The target is a DUF4177 domain-containing protein from Hymenobacter.

Target sequence: MFKYFTFSLLLLLSTPGYTTPAVAKATAPATATEQYCIVNAVGQADGKAAIKLVVGNRYISGQLMEAAQVNSCSYEVDALNYLATCGWQVISIVPYQFEQGPGTRYILRRVAQ

Starting nanobody, numbered sequentially along the chain: QVQLVESGGGLVQAGGSLRLSCAASGYPLDTYNVGWFRQAPGKEREGVAAMTAIKGIALYADSVKGRFTISRDKGKNTVYLQMDSLKPEDTATYYCAARFPGSPRPQPEHWGQGTQVTVSS

The predicted pose of the binder on its target:
């Protein structure tokens, strides 16, 4: 690592554009934070899904109505599209075996609003 | 379009009950996600209870589960918050709010004027 990057040691061999992706994670201001949520979707016999927004123990303003909307969806795409209008981005899609049956777990992220 | 009017607030002793109403005009309220929010002086506004558009699935903040019940009456175009076992910390201005499921924003589009609930010890 350092040997091949050592000349790049601080930029000696690196190109200017090469460093921009590595610096993309600038720290947000102290009052702004990233939030995460999880959507669990369990397949049902009729081709629909039982969908639930999972939030942590801490309640966040506005998430109660988001959970209500997501939990009313019968198709995963409707829940995800709704969450996109709320600023959520899917960052991970995980096949998952729930107690009720096979399904999918989505991990989403957004900057605090 | 949709106009929301809350009523039913007042002064009540701890352990008592109140029923808040949110009467809607201009459009069927059951096509909206509807929520009750509250704000005490010096605190951030917080969600208390919500009911989904169409299916009417109720959700509650942990602090009020088992004590508060949201319901609606489609015929009266009205949403209710039954508040039982009231505590002094429930003292706040309570607001009804409605959000269209297809809205491009996460915030409710329509808010009532608020009704004061004061719970004395």
């Amino acid at each position: 690592m350092f040997k091949y990057f050592t000349f790049s040691l601080l930029l000696l061999l690196s190109t200017p554009g090469y460093t921009t992706p590595a610096v993309a994670k600038a720290t947000a201001p102290a009052t702004a934070t990233e939030q995460y949520c999880i959507v669990n979707a369990v397949g049902q016999a009729d081709g629909k899904a039982a969908i639930k927004l999972v939030v942590g123990n801490r309640y966040i303003s506005g998430q109660l109505m988001e959970a209500a909307q997501v939990n009313s969806c019968s198709y995963e795409v409707d829940a995800l599209n709704y969450l996109a209008t709320c600023g959520w981005q899917v960052i991970s899609i995980v096949p998952y075996q729930f107690e009720q049956g096979p399904g999918t777990r989505y991990i989403l992220r957004r900057v605090a609003q | 379009q949709v106009q929301l009017v809350e009523s039913g607030g007042g002064l009540v002793q701890a352990g008592g009950s109140l029923r808040l109403s949110c009467a809607a005009s201009g459009y069927p309220l059951d096509t909206y996600n509807v929520g009750w929010f509250r704000q005490a002086p010096g605190k951030e506004r917080e969600g208390v209870a919500a009911m989904t558009a169409i299916k009417g699935i109720a959700l509650y903040a942990d602090s009020v589960k088992g004590r508060f019940t949201i319901s609606r009456d489609k015929g009266k175009n009205t949403v209710y918050l039954q508040m039982d076992s009231l505590k002094p910390e429930d003292t706040a201005t309570y607001y009804c709010a409605a959000r269209f499921p297809g809205s491009p924003r996460p915030q409710p589009e329509h808010w009532g004027q608020g009704t004061q609930v004061t719970v004395s010890s």

All structures and binding effects described here are computed, so however believable they seem, none has been measured.

What happens when the nanobody takes T52->H and R105->N together? T52 in CDR2 rests against the target's helical A68, while R105 in CDR3 only grazes the target's T85. The variant scores below the starting design, which remains the working design. It has no reliable placement on the target. A histidine ring may be too bulky beside A68, but its effect cannot be separated from the loss of the arginine.

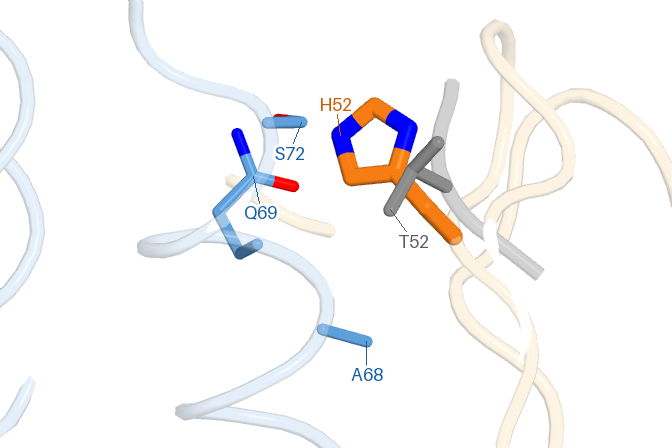
T52->H near the target's A68, Q69 and S72, with the old side chain gray, the new one orange and target residues blue, as in all the close-ups. Here and below, any dashes link polar atoms that lie close in one sampled model; some don't hold up in repeat predictions, and the text doesn't count them.

How does G35->R fare in CDR1, where the glycine lightly brushes the target's M65? The predicted effect is negative, and the substitution is dropped. The model cannot settle on a bound arrangement. Glycine has no side chain, so a long, charged arginine probably crowds the space by the nonpolar methionine.

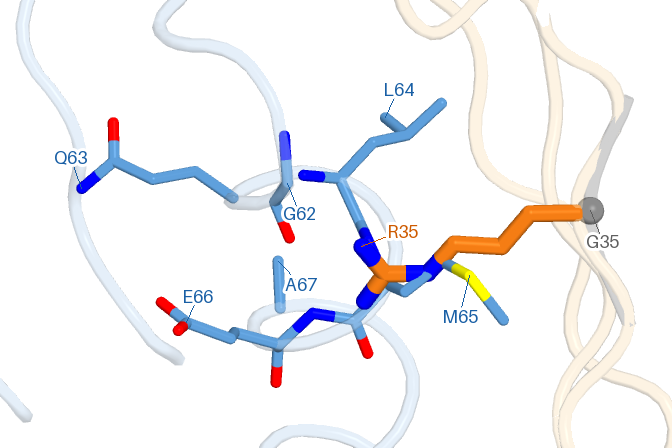
G35->R, with the variant overlaid on the earlier design's pose, beside target residues G62 through A67.

What does L59->S do to a CDR2 position that lies against the target's A67 and A68? This variant scores below the working design and is set aside. Its position on the target is uncertain. Alanines offer a small nonpolar surface that leucine can cover, and a short, polar serine probably leaves much of it bare.

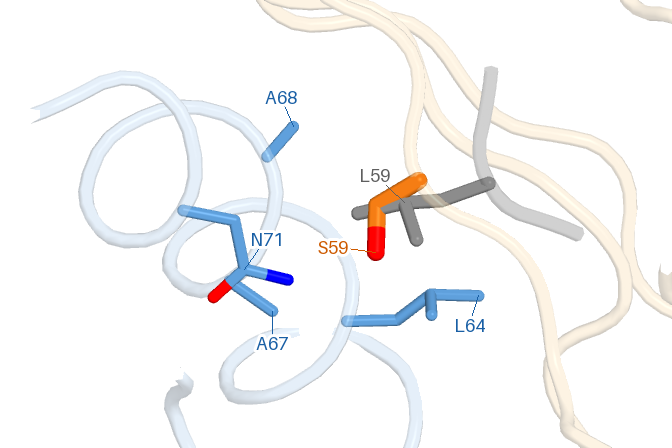
L59->S beside the target's L64, A67, A68 and N71.

The nanobody's N33, in CDR1, hydrogen-bonds to the target's Q69, so what follows from N33->R? The predicted effect is negative, and asparagine stays. No dependable complex emerges. Arginine can donate hydrogen bonds too, but it is much longer and carries a charge, and either feature may suit this spot against the target's helix poorly.

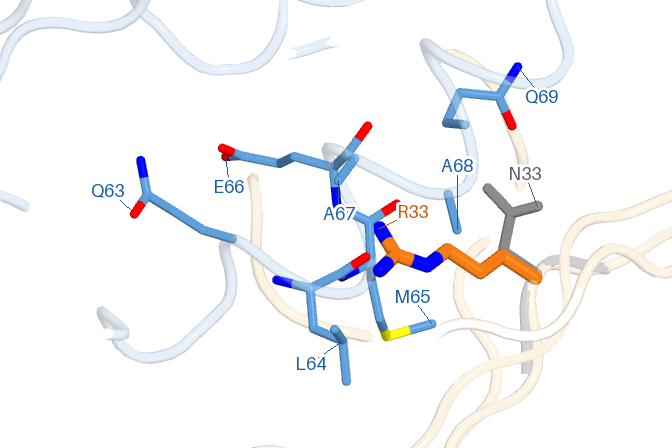
N33->R, with the variant superimposed on the earlier design's pose, beside target residues Q63 through Q69.

What is the effect of S103->N, at a CDR3 serine that just reaches the target's T85? The variant scores about level with the working design and is not adopted. Its placement is unreliable, so no new contact can be described. Exchanging one small polar side chain for another at the fringe of the interface plausibly changes little.

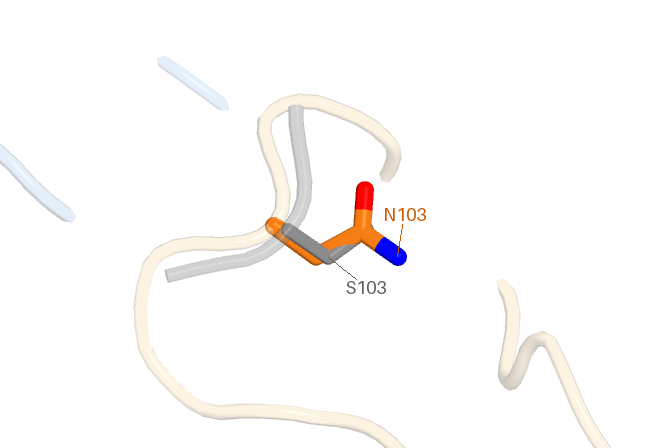
S103->N, with the variant overlaid on the earlier design's pose and no target residue near enough to draw.

How does L59->V compare with the leucine that covers the target's A67 and A68? The predicted effect is neutral, so leucine is retained. The nanobody shifts on the target, and valine meets both alanines as well as the target's L64. Set beside the serine result, this suggests that nonpolar character matters more here than exact length.

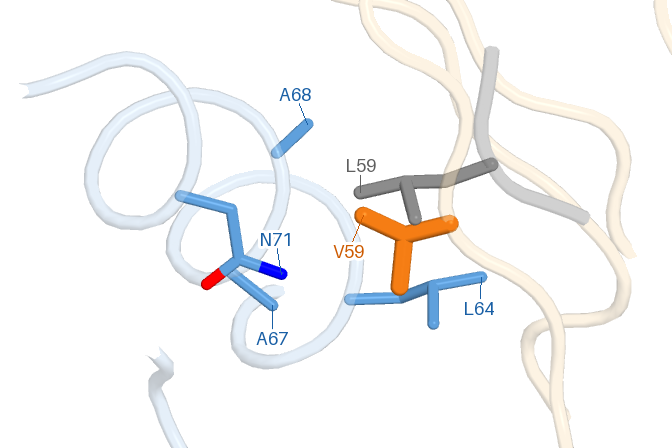
L59->V with the target's L64, A67, A68 and N71.

What comes of pairing T52->S with P104->R? The CDR2 threonine sits against the target's A68, and the CDR3 proline has only a glancing contact with the target's T85. The pair scores above the working design, and both substitutions are carried forward. S52 still meets A68, while R104 skims the target's T85 and C86. The nanobody's P106 trades its contact with C86 for one with the target's Q113. A smaller residue at 52 may fit the helix more easily, or replacing proline may let CDR3 settle differently, but neither substitution is tested alone.

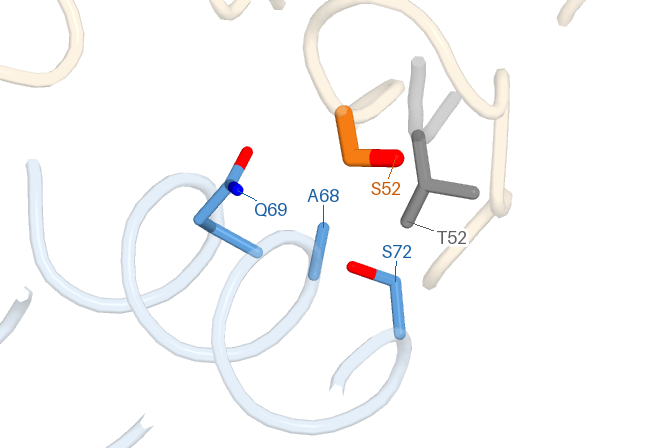
T52->S near the target's A68, Q69 and S72.

Where do I57->Y and A97->G leave the design? I57 in CDR2 leans on the target's S72, and A97 in CDR3 is in faint contact with the target's M65. The variant scores roughly even with the working design, and neither substitution is kept. Tyrosine spreads over the target's A68, N71 and S72, while glycine remains barely in reach of M65. The nanobody's R99 gains contact with the target's E66, and its P101 backbone hydrogen-bonds to the target's Y82, but P106 leaves Q113. These additions bring no net predicted benefit, though the two substitutions could be offsetting each other.

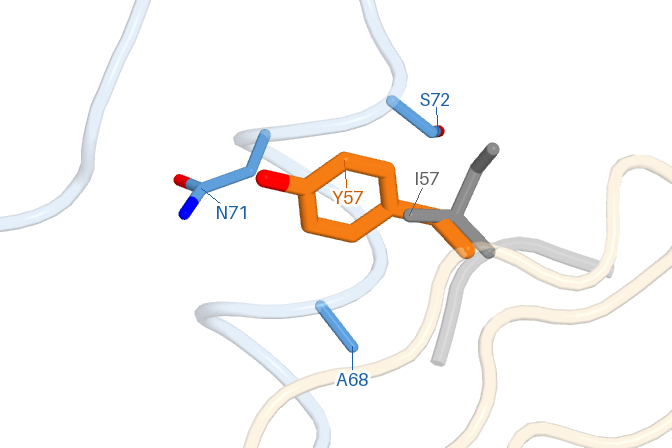
I57->Y beside the target's A68, N71 and S72.

What about I57->F alone, in place of the isoleucine touching the target's S72? The predicted effect is neutral, and isoleucine stays. Like tyrosine, phenylalanine reaches the target's A68, N71 and S72. However, the nanobody's K55 no longer lies against S72, and its P106 loses the target's Q113. The ring seems to redistribute contact without improving the overall fit.

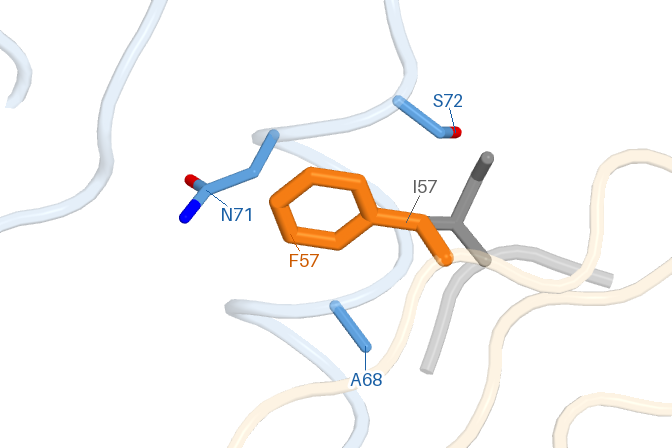
I57->F against the target's A68, N71 and S72.

How does the design respond to V34->D, at a CDR1 valine that only brushes the target's M65? The two designs score about the same, so the working design is unchanged. Aspartate is just as marginal to M65. Elsewhere, the nanobody's S52 and A53 backbone engage the target's Q69 and its R99 reaches the target's E66, while P106 loses Q113. This side chain probably points mostly away from the target, which would explain why a new charge matters so little to predicted binding.

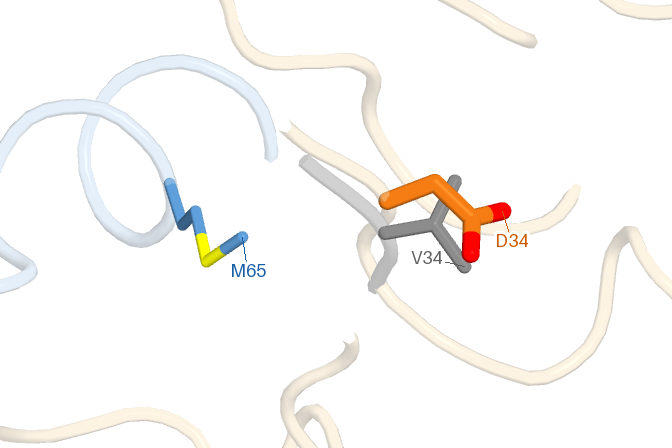
V34->D near the target's M65.

What does P28->N do at a CDR1 position with no lasting contact with the target? The predicted effect is positive, and N28 joins the working design. Asparagine makes no steady contact either, and the nanobody's P106 loses its contact with the target's Q113, so the contacts do not explain the gain. Removing proline's backbone constraint may let CDR1 take a more suitable shape.

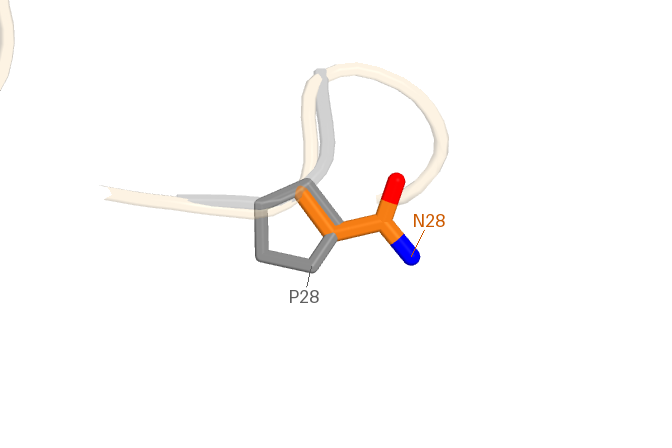
P28->N, with the earlier binder overlaid on the variant's pose and no target residue close enough to draw.

What happens with N33->V, given that the asparagine both hydrogen-bonds to and rests against the target's Q69? This variant scores above the working design and replaces it. Valine nestles among the target's M65, Q69 and Y82. The nanobody's A53 backbone now hydrogen-bonds to Q69, its S52 touches the same residue, and its framework F37 reaches the target's G62. Its R99 and P101 give up contacts with M65 and Q69, respectively.

A compact nonpolar side chain probably suits the space between a methionine and a tyrosine better than an amide does, with the A53 backbone satisfying Q69 instead. That reading also fits the poor showing of the long, charged arginine here.

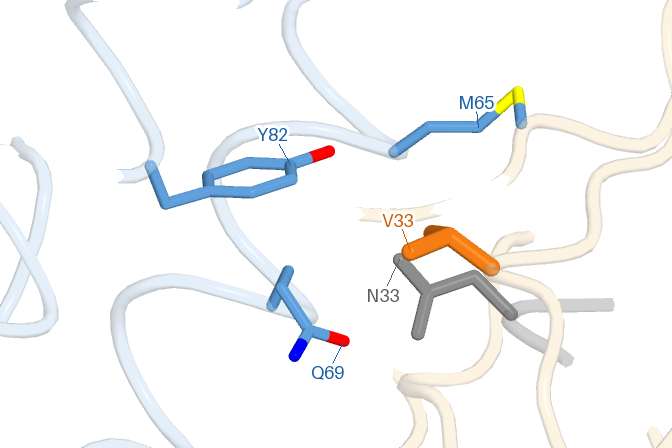
N33->V among the target's M65, Q69 and Y82.

How does I57->V affect the CDR2 residue lying against the target's S72? Its predicted effect is neutral, and it is not taken up. Valine preserves the S72 contact, although the nanobody's S52 loses touch with the target's A68. With both larger and smaller side chains tolerated, position 57 looks like an undemanding edge of the interface.

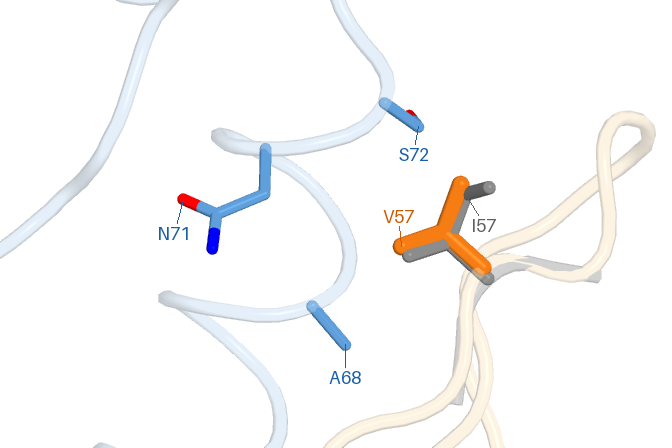
I57->V beside the target's A68, N71 and S72.

What results from F100->S and E109->D, both at CDR3 positions without a steady hold on the target? Together they score above the working design, and both are kept. Neither new residue makes a lasting contact. The nanobody's R99, however, gains a hydrogen bond to the target's Y82, while its F37 loses the target's G62 and its P101 loses Y82. The pair may reshape CDR3 so that the neighboring arginine is better placed, but the benefit cannot be assigned to either substitution.

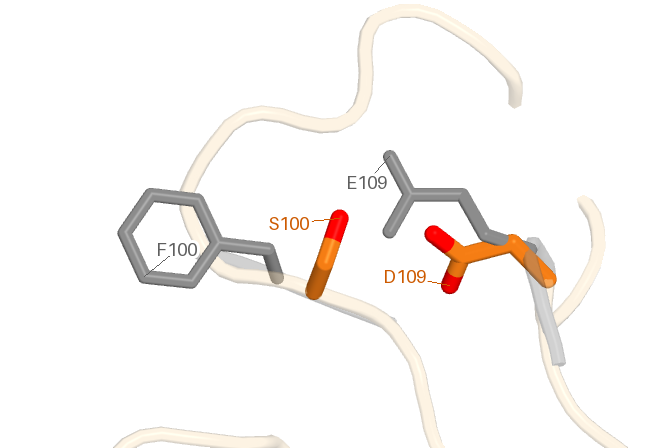
F100->S and E109->D, with no target residue within drawing range.

How do I54->K and I57->V behave together in CDR2, where I54 has no stable target contact and I57 touches the target's S72? The variant scores on a par with the working design, which stays as it is. Lysine finds no steady partner, and valine maintains the S72 contact. Position 54 likely faces solvent, where a charge is easily accommodated.

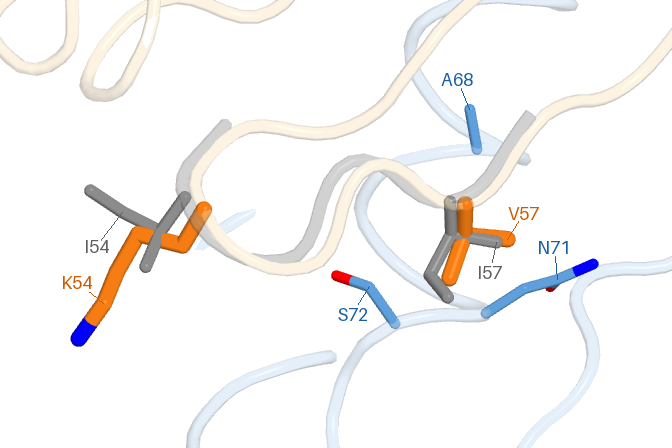
I54->K and I57->V, shown with the target's A68, N71 and S72.

And what if I57->V accompanies D30->S? The isoleucine rests on the target's S72, whereas D30 in CDR1 makes no consistent contact. The predicted effect is neutral, and both are left out. Valine again meets S72, serine stays clear of the target, and the nanobody's V33 picks up contact with the target's Y82. The negative charge at 30 appears to matter little at this interface.

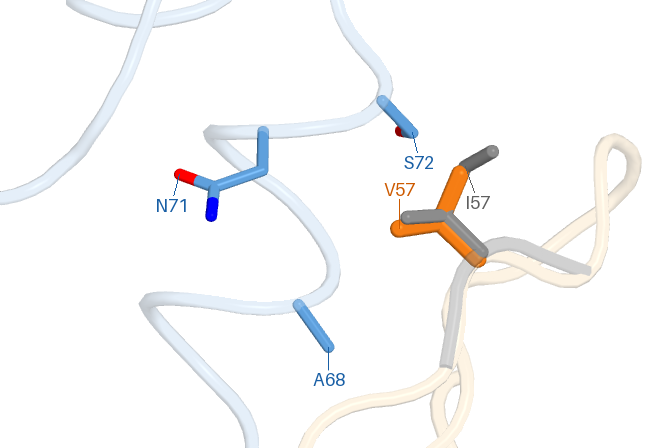
I57->V near the target's A68, N71 and S72.

What do V33->N and S52->T do as they restore two starting residues? In the working design, V33 lies against the target's M65 and Q69, and S52 also touches Q69. The variant scores far below the working design and is discarded. The model no longer places it with any confidence. Both substitutions border Q69, so losing the nonpolar valine while adding a methyl group at 52 may disrupt a shared, close fit. The earlier single substitution supports a role for valine, but the share of this drop due to threonine is unknown.

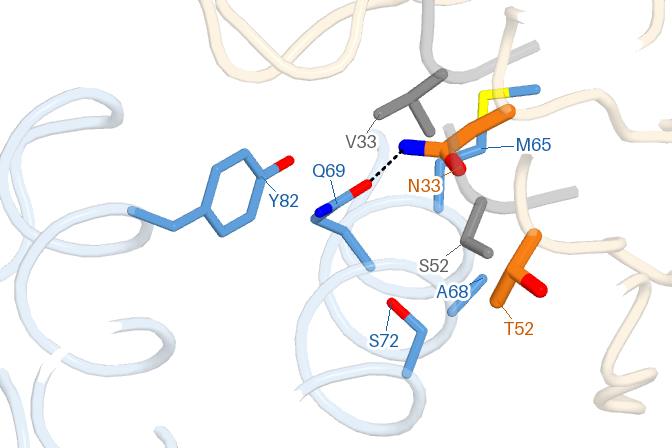
V33->N and S52->T with the target's M65, A68, Q69, S72 and Y82.

How does the combination of L59->F and S103->R turn out? The CDR2 leucine covers the target's L64, A67 and A68, and the CDR3 serine grazes the target's T85. It scores about level with the working design and is not carried forward. Phenylalanine keeps the leucine's partners and extends to the target's V55, arginine still only skims T85, and the nanobody's V33 gains the target's Y82. This is consistent with position 59 accepting nonpolar side chains of various sizes and position 103 being peripheral.

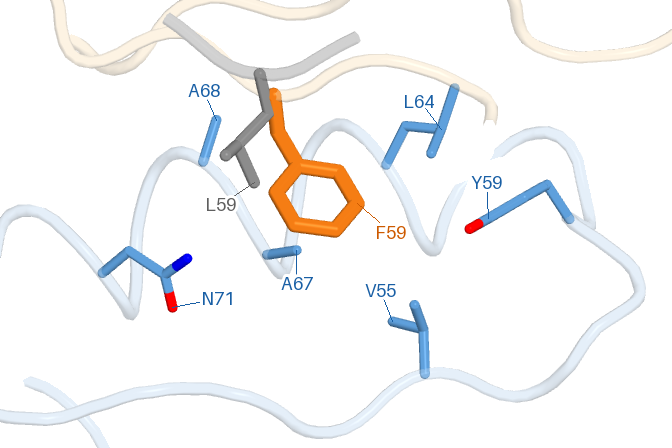
L59->F among the target's V55, Y59, L64, A67, A68 and N71.

What does I54->K do by itself, replacing a CDR2 isoleucine that has no persistent target contact? The predicted effect is neutral, so isoleucine remains. Lysine also stays away from the target, supporting the idea that this side chain contributes little to the interface.

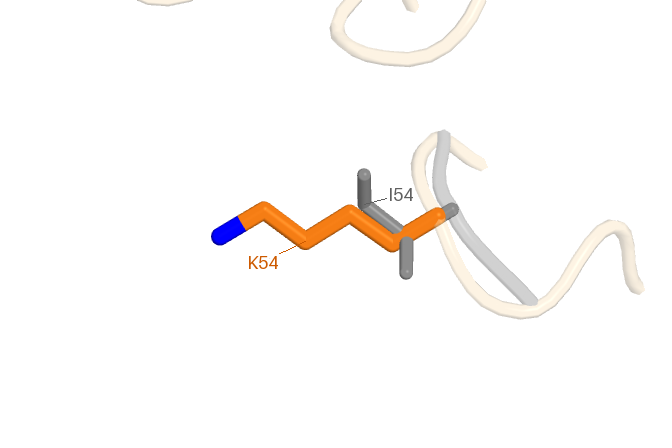
I54->K, with no target residue near enough to be shown.

The best design overall carries P28->N, N33->V, T52->S, F100->S, P104->R and E109->D. It scores far above the starting nanobody, and its interface is predicted with confidence.

Its sequence is: QVQLVESGGGLVQAGGSLRLSCAASGYNLDTYVVGWFRQAPGKEREGVAAMSAIKGIALYADSVKGRFTISRDKGKNTVYLQMDSLKPEDTATYYCAARSPGSRRPQPDHWGQGTQVTVSS

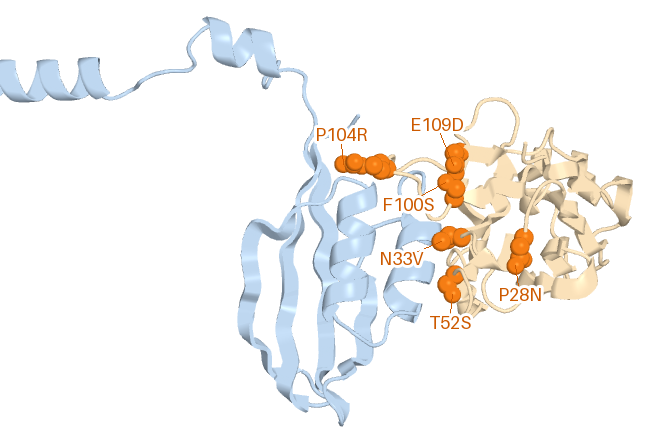
The whole final complex, with the target pale blue, the nanobody pale orange and side chains that differ from the start as orange spheres.

For this target, the predictions favor nonpolar coverage of the helical surface formed by L64, M65, A67 and A68. The nanobody's V33, F37, A50 and P108 gather around M65, while its L59 covers L64 and the alanines. Position 33 does best with compact, nonpolar valine. Position 59 accepts leucine, valine or phenylalanine, and serine is the best-supported choice at 52, although it was only changed alongside other residues.

Polar contacts surround this patch. The nanobody's A53 backbone hydrogen-bonds to the target's Q69, its K55 to the target's S72 backbone and S74, and its R99 to the target's Y82 and T85. Its P106 rests against the target's C86, R110 and Q113. These residues were never varied, so their importance is inferred from the modelled structure. Nanobody positions 54, 57 and 103 tolerate the substitutions tried, while changes with no direct contact, at 28 and jointly at 100 and 109, improve predicted binding, perhaps through loop shape.

The predictions argue against arginine at nanobody positions 33 and 35, serine at 59 and a joint return to N33 and T52, and more tentatively against histidine at 52. They show no advantage in enlarging the side chains at 57 or 59 simply to touch more of the target.